Substitutions in a nanobody modelled against a STAS/SEC14 domain-containing protein

The starting design was a 120-residue nanobody placed against a STAS/SEC14 domain-containing protein from Cytophagales. All structures and binding effects described here were computed, not measured in a laboratory.

Target sequence: MKNDKSEFMEVVFHKTSKTLELIWLEKTLRLSDRLFRQELKKQTQWVKEHHPTNILIDATQFVFPIAPPTQTWINDQIHCAFTKAGIGKIGILKSIEFISQLSIEQTIEANTQPGLKLKIFEARQTAFDWLMA

Starting nanobody: QVQLQESGGGLVQAGGSLRLSCAASGSDLRFFAFGWYRQAPGKEREQVAGITSRGRTAYADSVKGRFTISRDNDTVYLQMNSLKPEDTAVYYCAAFDYSPTRRRARQVYWGQGTQVTVSS

Computed backbone of the complex, before any changes:
Amino acid sequence: MKNDKSEFMEVVFHKTSKTLELIWLEKTLRLSDRLFRQELKKQTQWVKEHHPTNILIDATQFVFPIAPPTQTWINDQIHCAFTKAGIGKIGILKSIEFISQLSIEQTIEANTQPGLKLKIFEARQTAFDWLMA
Amino acid sequence: QVQLQESGGGLVQAGGSLRLSCAASGSDLRFFAFGWYRQAPGKEREQVAGITSRGRTAYADSVKGRFTISRDNDTVYLQMNSLKPEDTAVYYCAAFDYSPTRRRARQVYWGQGTQVTVSS
Repeated sequence: MKNDKSEFMEVVFHKTSKTLELIWLEKTLRLSDRLFRQELKKQTQWVKEHHPTNILIDATQFVFPIAPPTQTWINDQIHCAFTKAGIGKIGILKSIEFISQLSIEQTIEANTQPGLKLKIFEARQTAFDWLMA
Repeated sequence: QVQLQESGGGLVQAGGSLRLSCAASGSDLRFFAFGWYRQAPGKEREQVAGITSRGRTAYADSVKGRFTISRDNDTVYLQMNSLKPEDTAVYYCAAFDYSPTRRRARQVYWGQGTQVTVSS
């Protein structure tokens, strides 16, 4: 993908820290499960293009509760792909919407990929500090 | 398709307790999550508590430790202890349909609301 963006996300690659920052947008109100899965597949392509070691996900505007079957699919397809691409840490900024945030937490808890650490934060700087540690 | 009916509101003195109920009716609630929201006069509606289909819960900081959300089949509860005057509001139940159907975007169903008034 020659442009690092989508209708639902902005993407920033931080070369010095080797961190891919993925920013969910308010338009996530319009997601369906199918569109959400398509967006996550785009994330795996951006990882292949930029070769980050860390991911920072800004989920503050993410208002799409992830259904349990999709949480399993994320572990099997997306987290697996991240691990194969050398991702070690994913920091996630907490969603402002409770049900969406709980579904993110459940997705993290369902992770079975060894060597992949996922953690939720309230502040961007705290997340970055953890990613660099 | 999904209908929600709140009950259990009323007038209570500060420090008292109330238990709100939300009866949900519909065909298949397996993937539904539920939440309690409240709106005080002149304010925007705010989240109070949420519960996923698998029972994971979340709470607003202002009610953490005092309120407990739970569910029993098609009924969702909000146990409200140590009530304060700032808890005065209309409380709404919401149901979030995340069934894996590709025909519709996320559906949210709302109840009619139940008044909670906490006097000093």

Residues are numbered sequentially along each chain, not by an antibody scheme. The nanobody sat across the target helix bearing Phe98, Ile99, Leu102 and Gln106, which it met mainly with CDR2 and framework residues. Its Gln47 hydrogen-bonded to the backbone of target Ile96 and Phe98. CDR3 reached the target loop around Val63 and Pro65, and CDR1 touched target Pro69 and Ile99.

1. G50Y and R56W altered CDR2. Gly50 had grazed target Phe98, Ile99 and Leu102, while Arg56 had rested on target Leu102 and formed a salt bridge with Glu109. With both introduced, the predicted verdict was severe impairment. The mutant could not be placed reliably. Crowding by two large rings and removal of the charge pair were both plausible causes.

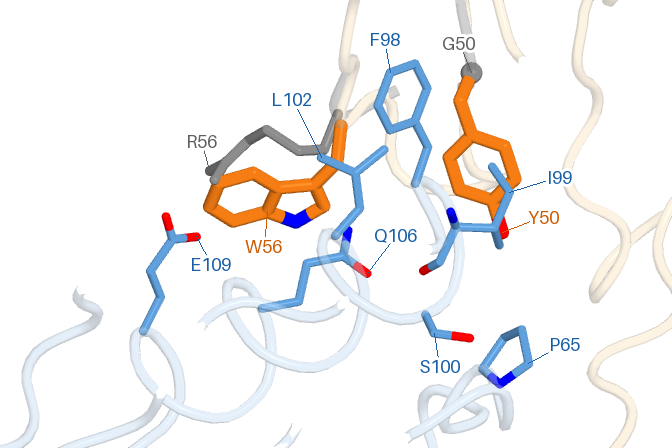
G50Y and R56W laid onto the earlier pose near target Phe98, Ile99, Leu102 and Glu109, with old side chains gray, new ones orange and target residues blue. Only one of the repeated predictions is pictured each time, with dashes for its possible hydrogen bonds; the text follows the consensus of the predictions, so the two can differ.

2. A105P replaced a CDR3 alanine that had brushed target Leu31. When binding was modelled, the result was parity with the starting design, which was kept. Pro105 lay against target Arg30, a contact that apparently added little.

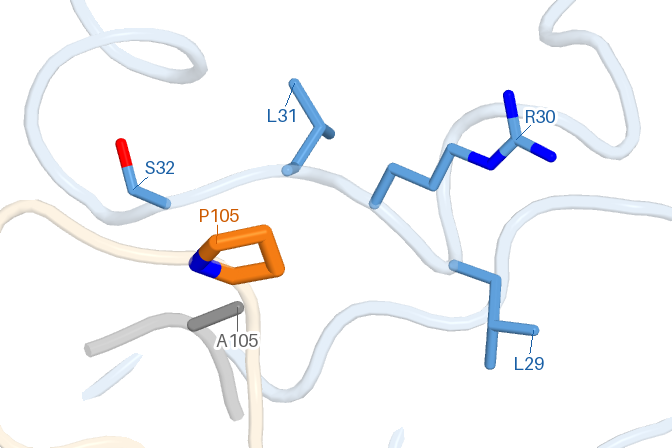
A105P beside target Leu29, Arg30, Leu31 and Ser32.

3. F31W enlarged the CDR1 ring resting on target Pro69, and R56I replaced the arginine paired with target Glu109. The computed effect was unfavorable for binding, and the pose was uncertain. Like tryptophan, isoleucine could not form the salt bridge, which suggested a role for that charge, although Trp31 may also have contributed.

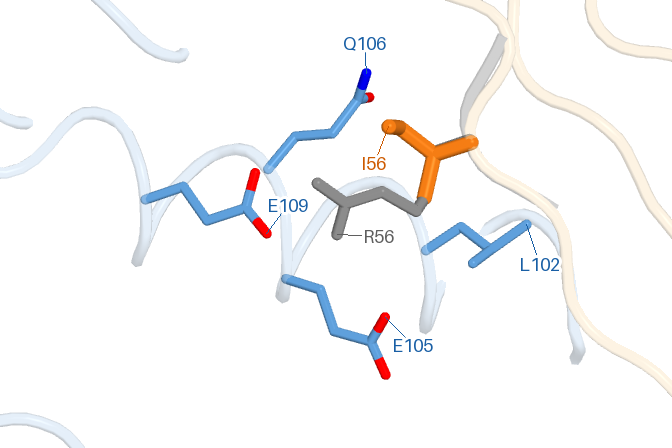
R56I with target Leu102, Glu105, Gln106 and Glu109.

4. F31V, T52H and F96M changed one residue in each CDR. Phe31 had contacted target Pro69, and Phe96 target Ile99; Thr52 had lain against target Leu102 and hydrogen-bonded to Gln106. In the computed evaluation, the combination hurt binding. No dependable pose emerged, so neither the loss of two aromatic rings nor the bulkier, polar histidine could be singled out.

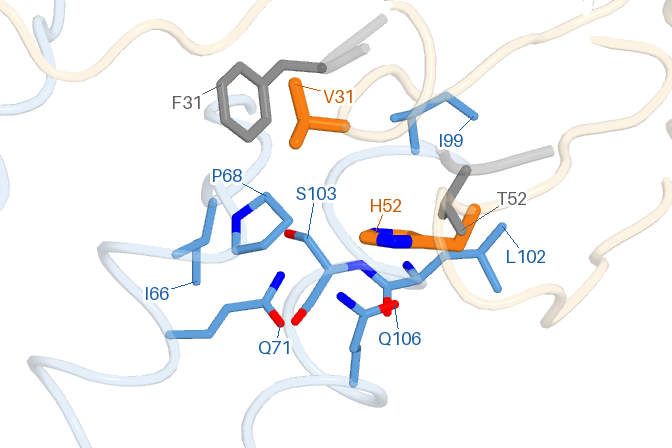
T52H and F31V near target Pro68, Gln71, Leu102 and Gln106.

5. I51L, T52E and A58V all fell in CDR2. Ile51 had only skimmed target Ile99, whereas Thr52 had met target Leu102 and Gln106, and Ala58 had fitted against target Phe98 and Leu102. The prediction was that the mutant bound far less tightly. Its placement was unresolved, but a carboxylate beside a leucine, or a branched side chain in alanine's space, could have disturbed this hydrophobic patch.

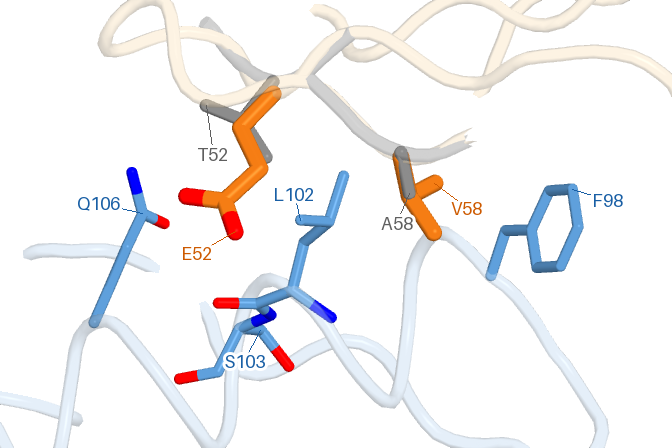
T52E and A58V laid onto the earlier pose, with target Phe98, Leu102, Ser103 and Gln106.

6. A58K, Y59I and R102Q were combined. Ala58 had sat on target Phe98 and Leu102, Tyr59 had marginally touched that phenylalanine, and Arg102 in CDR3 had lacked a consistent partner. Predicted binding was impaired, again without a trustworthy pose. Both larger residues tried at position 58 had accompanied losses, hinting at limited room, though neither was tested alone.

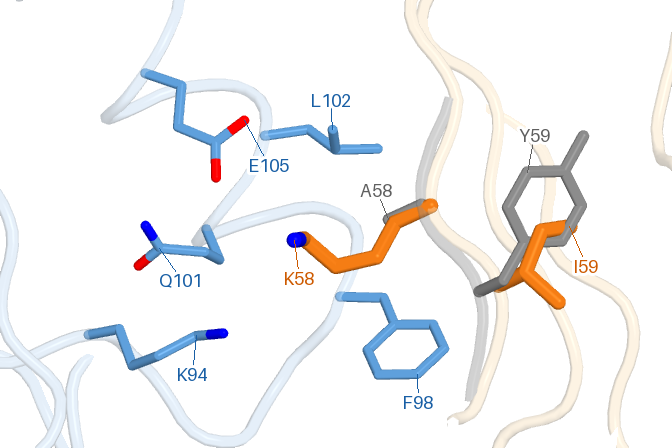
A58K and Y59I near target Phe98, Gln101, Leu102 and Glu105.

7. T52L replaced the threonine bonded to target Gln106, and F96R the phenylalanine lying on target Ile99. With these introduced, the modelled verdict was improvement, and the mutant became the best design so far. Leu52 gave up the hydrogen bond but nestled among target Ile99, Leu102 and Gln106. Arg96 formed a salt bridge with target Glu97, bonded to the Val63 backbone and leaned on Pro65. The binder's Tyr98 also reached target Ile66. Leucine plausibly suited the greasy helix face better than histidine or glutamate, while arginine supplied a counter-charge, but their shares were not separated.

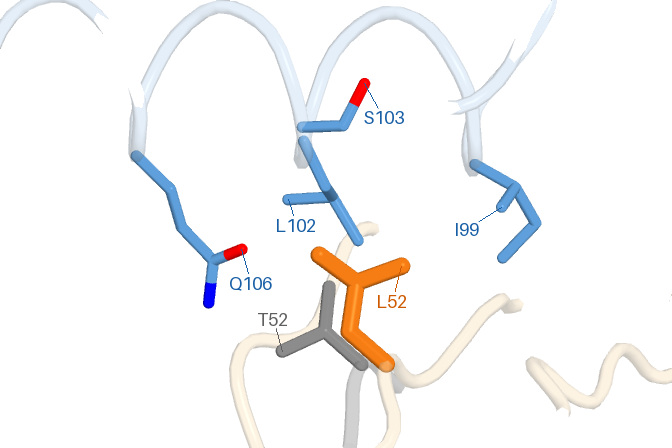
T52L among target Ile99, Leu102, Ser103 and Gln106.

8. R102P replaced an arginine that by then made glancing contact with target Ser32 and Asp33. Modelled binding was on a par with the best design so far, and the substitution was not kept. Pro102 found no lasting partner, suggesting that the arginine had contributed little.

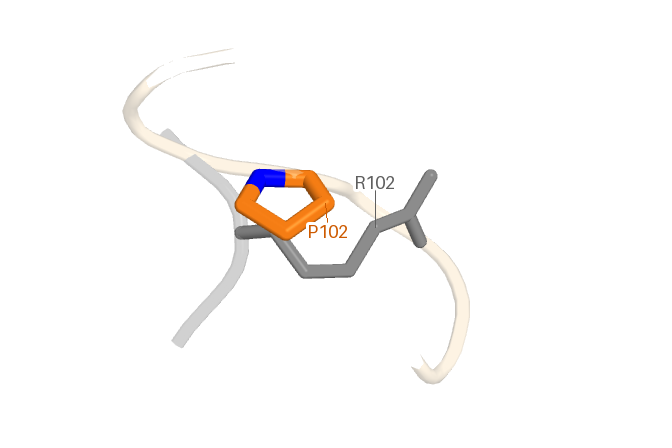
R102P, with no target residue close enough to be drawn.

9. A105P was tried again, with Ala105 now resting on target Arg30. The predicted effect was neutral, and alanine stayed. Proline made the same contact, so it seemed to offer nothing new.

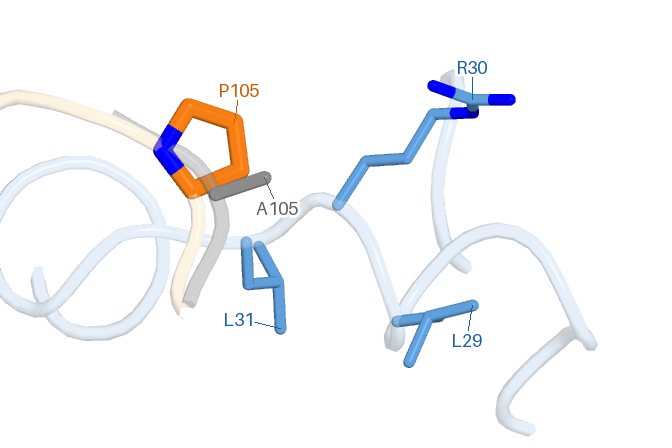
A105P beside target Leu29, Arg30 and Leu31.

10. F32Y, R102P and R106P were introduced together. Phe32 in CDR1 had made no regular contact, and Arg102 had grazed target Ser32 and Asp33. Arg106 had lain on target Phe64 and bonded to the Pro65 backbone. In the computed evaluation the set helped binding, and all three were carried forward. Pro106 fitted against target Phe64 and Pro65, and the backbone of Pro102 hydrogen-bonded to target Ser32 and Arg34. Tyr32 remained unengaged; binder Tyr98 gained target Pro68, while Leu52 lost target Gln106. Because R102P alone had been neutral, the new backbone bonds probably depended on the accompanying changes, perhaps through a reshaped CDR3.

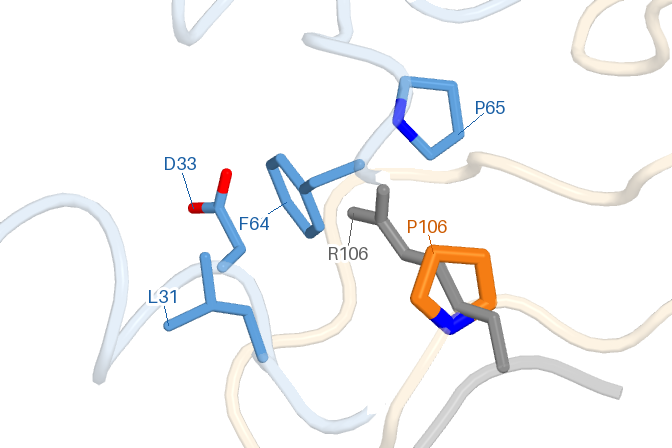
R106P with target Leu31, Asp33, Phe64 and Pro65.

11. R96F and P106R restored two starting residues, alongside T101S. Arg96 had engaged target Val63, Pro65 and Glu97, Pro106 had covered target Phe64 and Pro65, and Thr101 had brushed target Asp33. The mutant was expected to bind less tightly and was set aside. Phe96 returned to target Ile99, Ser101 stayed peripheral, and Arg106 took over the contacts of Arg96. The Glu97 salt bridge alone was therefore apparently insufficient; supplying it from position 96 may have been better because that left position 106 free to meet target Phe64.

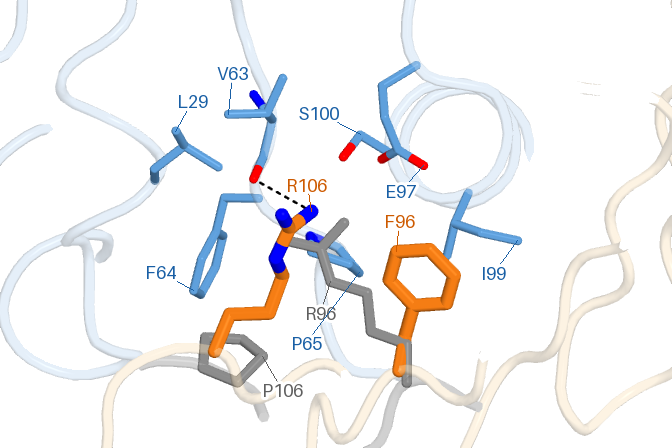
P106R and R96F near target Val63, Phe64, Pro65, Glu97 and Ile99.

12. I51W and A105H enlarged two residues. Ile51 had skimmed target Ile99 and Leu102, and Ala105 had touched target Arg30. Predicted binding was preserved, and neither substitution was retained. Trp51 stayed marginal, while His105 kept the arginine contact and bonded to the backbone of target Leu31. Binder Leu52 gained target Ser103 and Gln106, and the backbone of binder Ser53 bonded to that glutamine. The contacts did not explain why these additions brought no benefit.

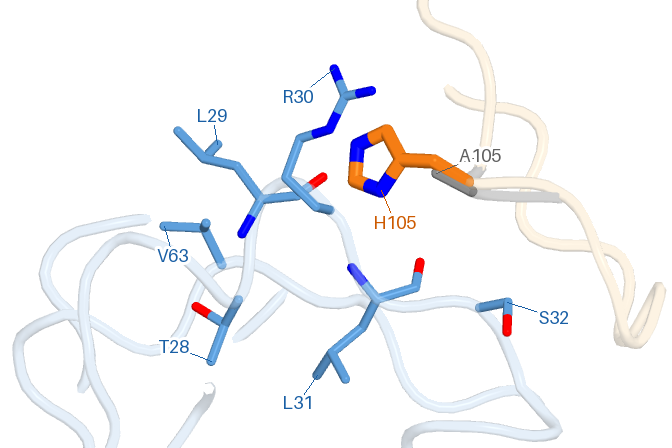
A105H beside target Leu29, Arg30, Leu31 and Ser32.

13. P102G and R103D altered adjacent CDR3 residues. Pro102 had bonded through its backbone to target Ser32 and Arg34, and Arg103 had scarcely reached that serine. With both introduced, the computed verdict was improvement, giving a new best design so far. Gly102 kept the backbone bonds, so they did not require proline. Asp103 lay against target Arg34 and formed a salt bridge with it. Reversing the charge beside that arginine was the likelier cause, although glycine's flexibility may have assisted.

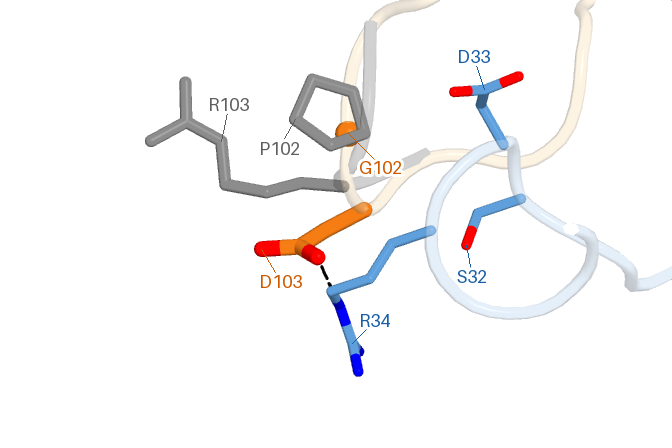
P102G and R103D with target Ser32, Asp33 and Arg34.

14. Y59R replaced the CDR2 tyrosine at the fringe of target Phe98. Modelled binding matched the best design so far, which was kept. Arg59 was equally peripheral, which probably explained the tolerance, although binder Ala60 settled onto the same phenylalanine.

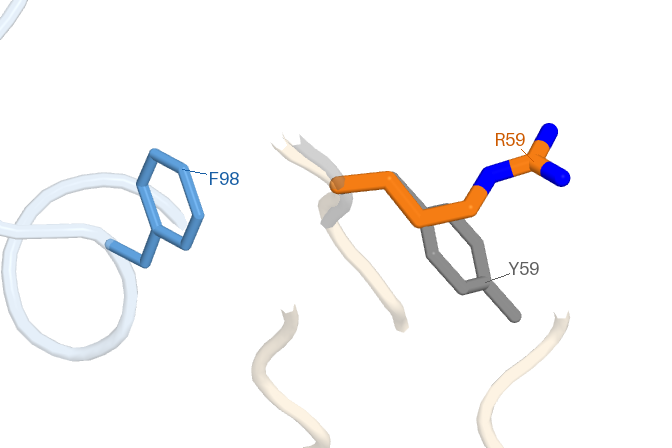
Y59R near target Phe98.

15. R54D reversed the charge of a CDR2 arginine that had originally bonded to target Gln71 but no longer had a stable partner. The predicted effect was favorable, and the substitution was adopted. Asp54 hydrogen-bonded to target Gln106, despite lying near the like-charged Glu109. Binder Tyr98 gained target Ile99 and a bond to the Ile66 backbone, and Ala60 met target Phe98, while Arg56 lost a salt bridge to target Glu105. The new bonds and closer seating seemed to outweigh the electrostatic costs.

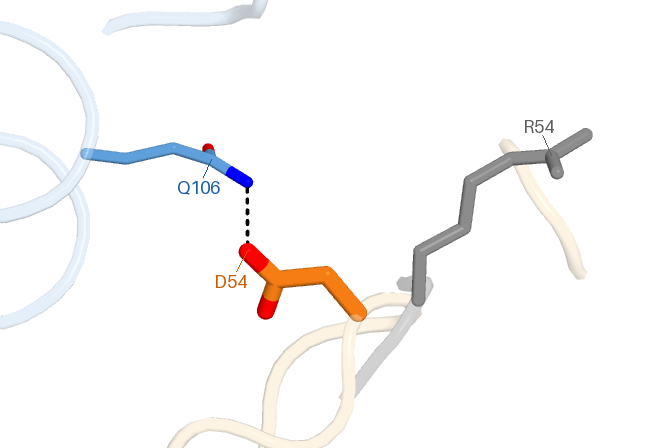
R54D beside target Gln106.

16. F34R in CDR1 and S99G in CDR3 replaced residues that had only brushed target Ile99 and Ala67, respectively. In the computed evaluation the pair hurt binding and was dropped. Both new residues remained marginal. Binder Arg96 bonded to the target Val63 backbone, but Tyr98 lost its hold on target Ile66, and Ala60 left target Phe98. The damage was probably indirect, from a charge at a likely core position or a looser CDR3.

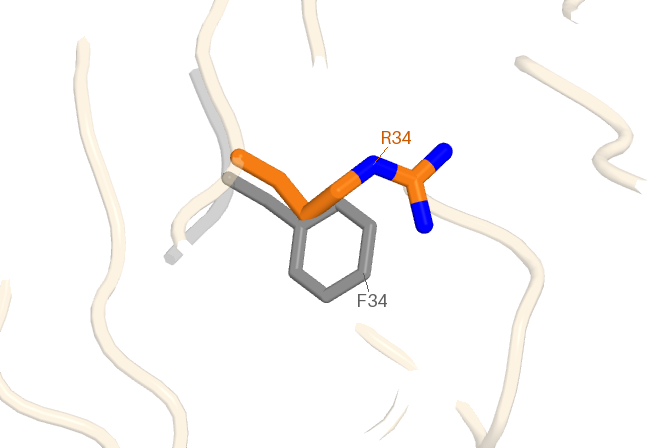
F34R, with no target residue close enough to be drawn.

17. Y59M, P100F and R104L were combined. Pro100 had fitted against target Asp33, Ala67 and Pro69, whereas Tyr59 had grazed target Phe98, and Arg104 target Leu31, Ser32 and Asp33. The prediction was weaker binding, and the mutant was not kept. All three new residues made only slight contact, and binder Tyr98 lost target Ile66 and Ile99. The compact proline may have both filled its niche and positioned that tyrosine, though it was not replaced alone.

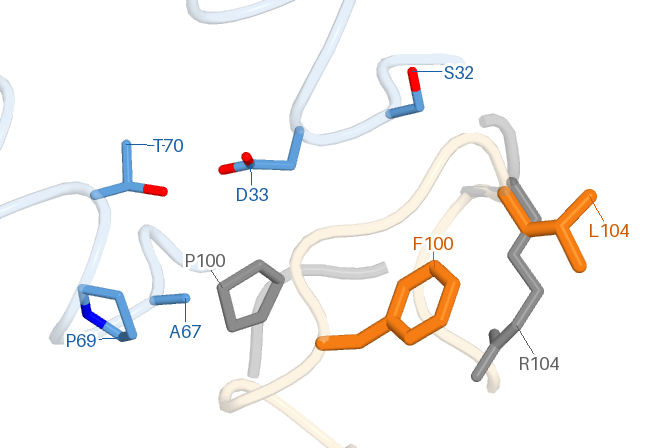
P100F and R104L near target Ser32, Asp33, Ala67, Pro69 and Thr70.

The best design overall was mutant 15, carrying F32Y, T52L, R54D, F96R, R102G, R103D and R106P. It was predicted to bind far better than the start, with a confidently modelled interface.

Final nanobody: QVQLQESGGGLVQAGGSLRLSCAASGSDLRFYAFGWYRQAPGKEREQVAGILSDGRTAYADSVKGRFTISRDNDTVYLQMNSLKPEDTAVYYCAARDYSPTGDRAPQVYWGQGTQVTVSS

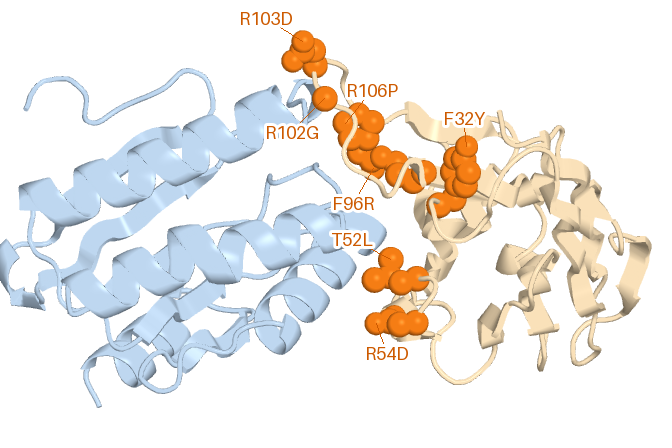
The final complex, with the target pale blue, the binder pale orange and side chains differing from the start as orange spheres.

Against this target, the predictions favored nonpolar cover for the helix residues Phe98, Ile99 and Leu102, supplied by binder Leu52 and small alanines at 33, 58 and 60. Polar groups surrounded that patch: binder Gln47 bonded to the target backbone, Asp54 to target Gln106, and Arg56, Arg96 and Asp103 paired with target Glu109, Glu97 and Arg34, respectively. In CDR3, Tyr98 bridged the target's Pro65–Pro68 stretch and the helix, hydrogen-bonding to target Ile66, Gln71 and Gln106. Prolines at 100 and 106 gave compact contacts around target Phe64 to Pro69, and position 102 needed mainly a backbone able to meet target Ser32 to Arg34.

Binder positions 59 and 105 tolerated substitution without predicted gain. The models disfavored mutants with added bulk at 50, 58 or 100, histidine or glutamate at 52, replacement of Phe31 or Arg56, or changes that loosened Tyr98, although each of these cautions came from substitutions made in combination.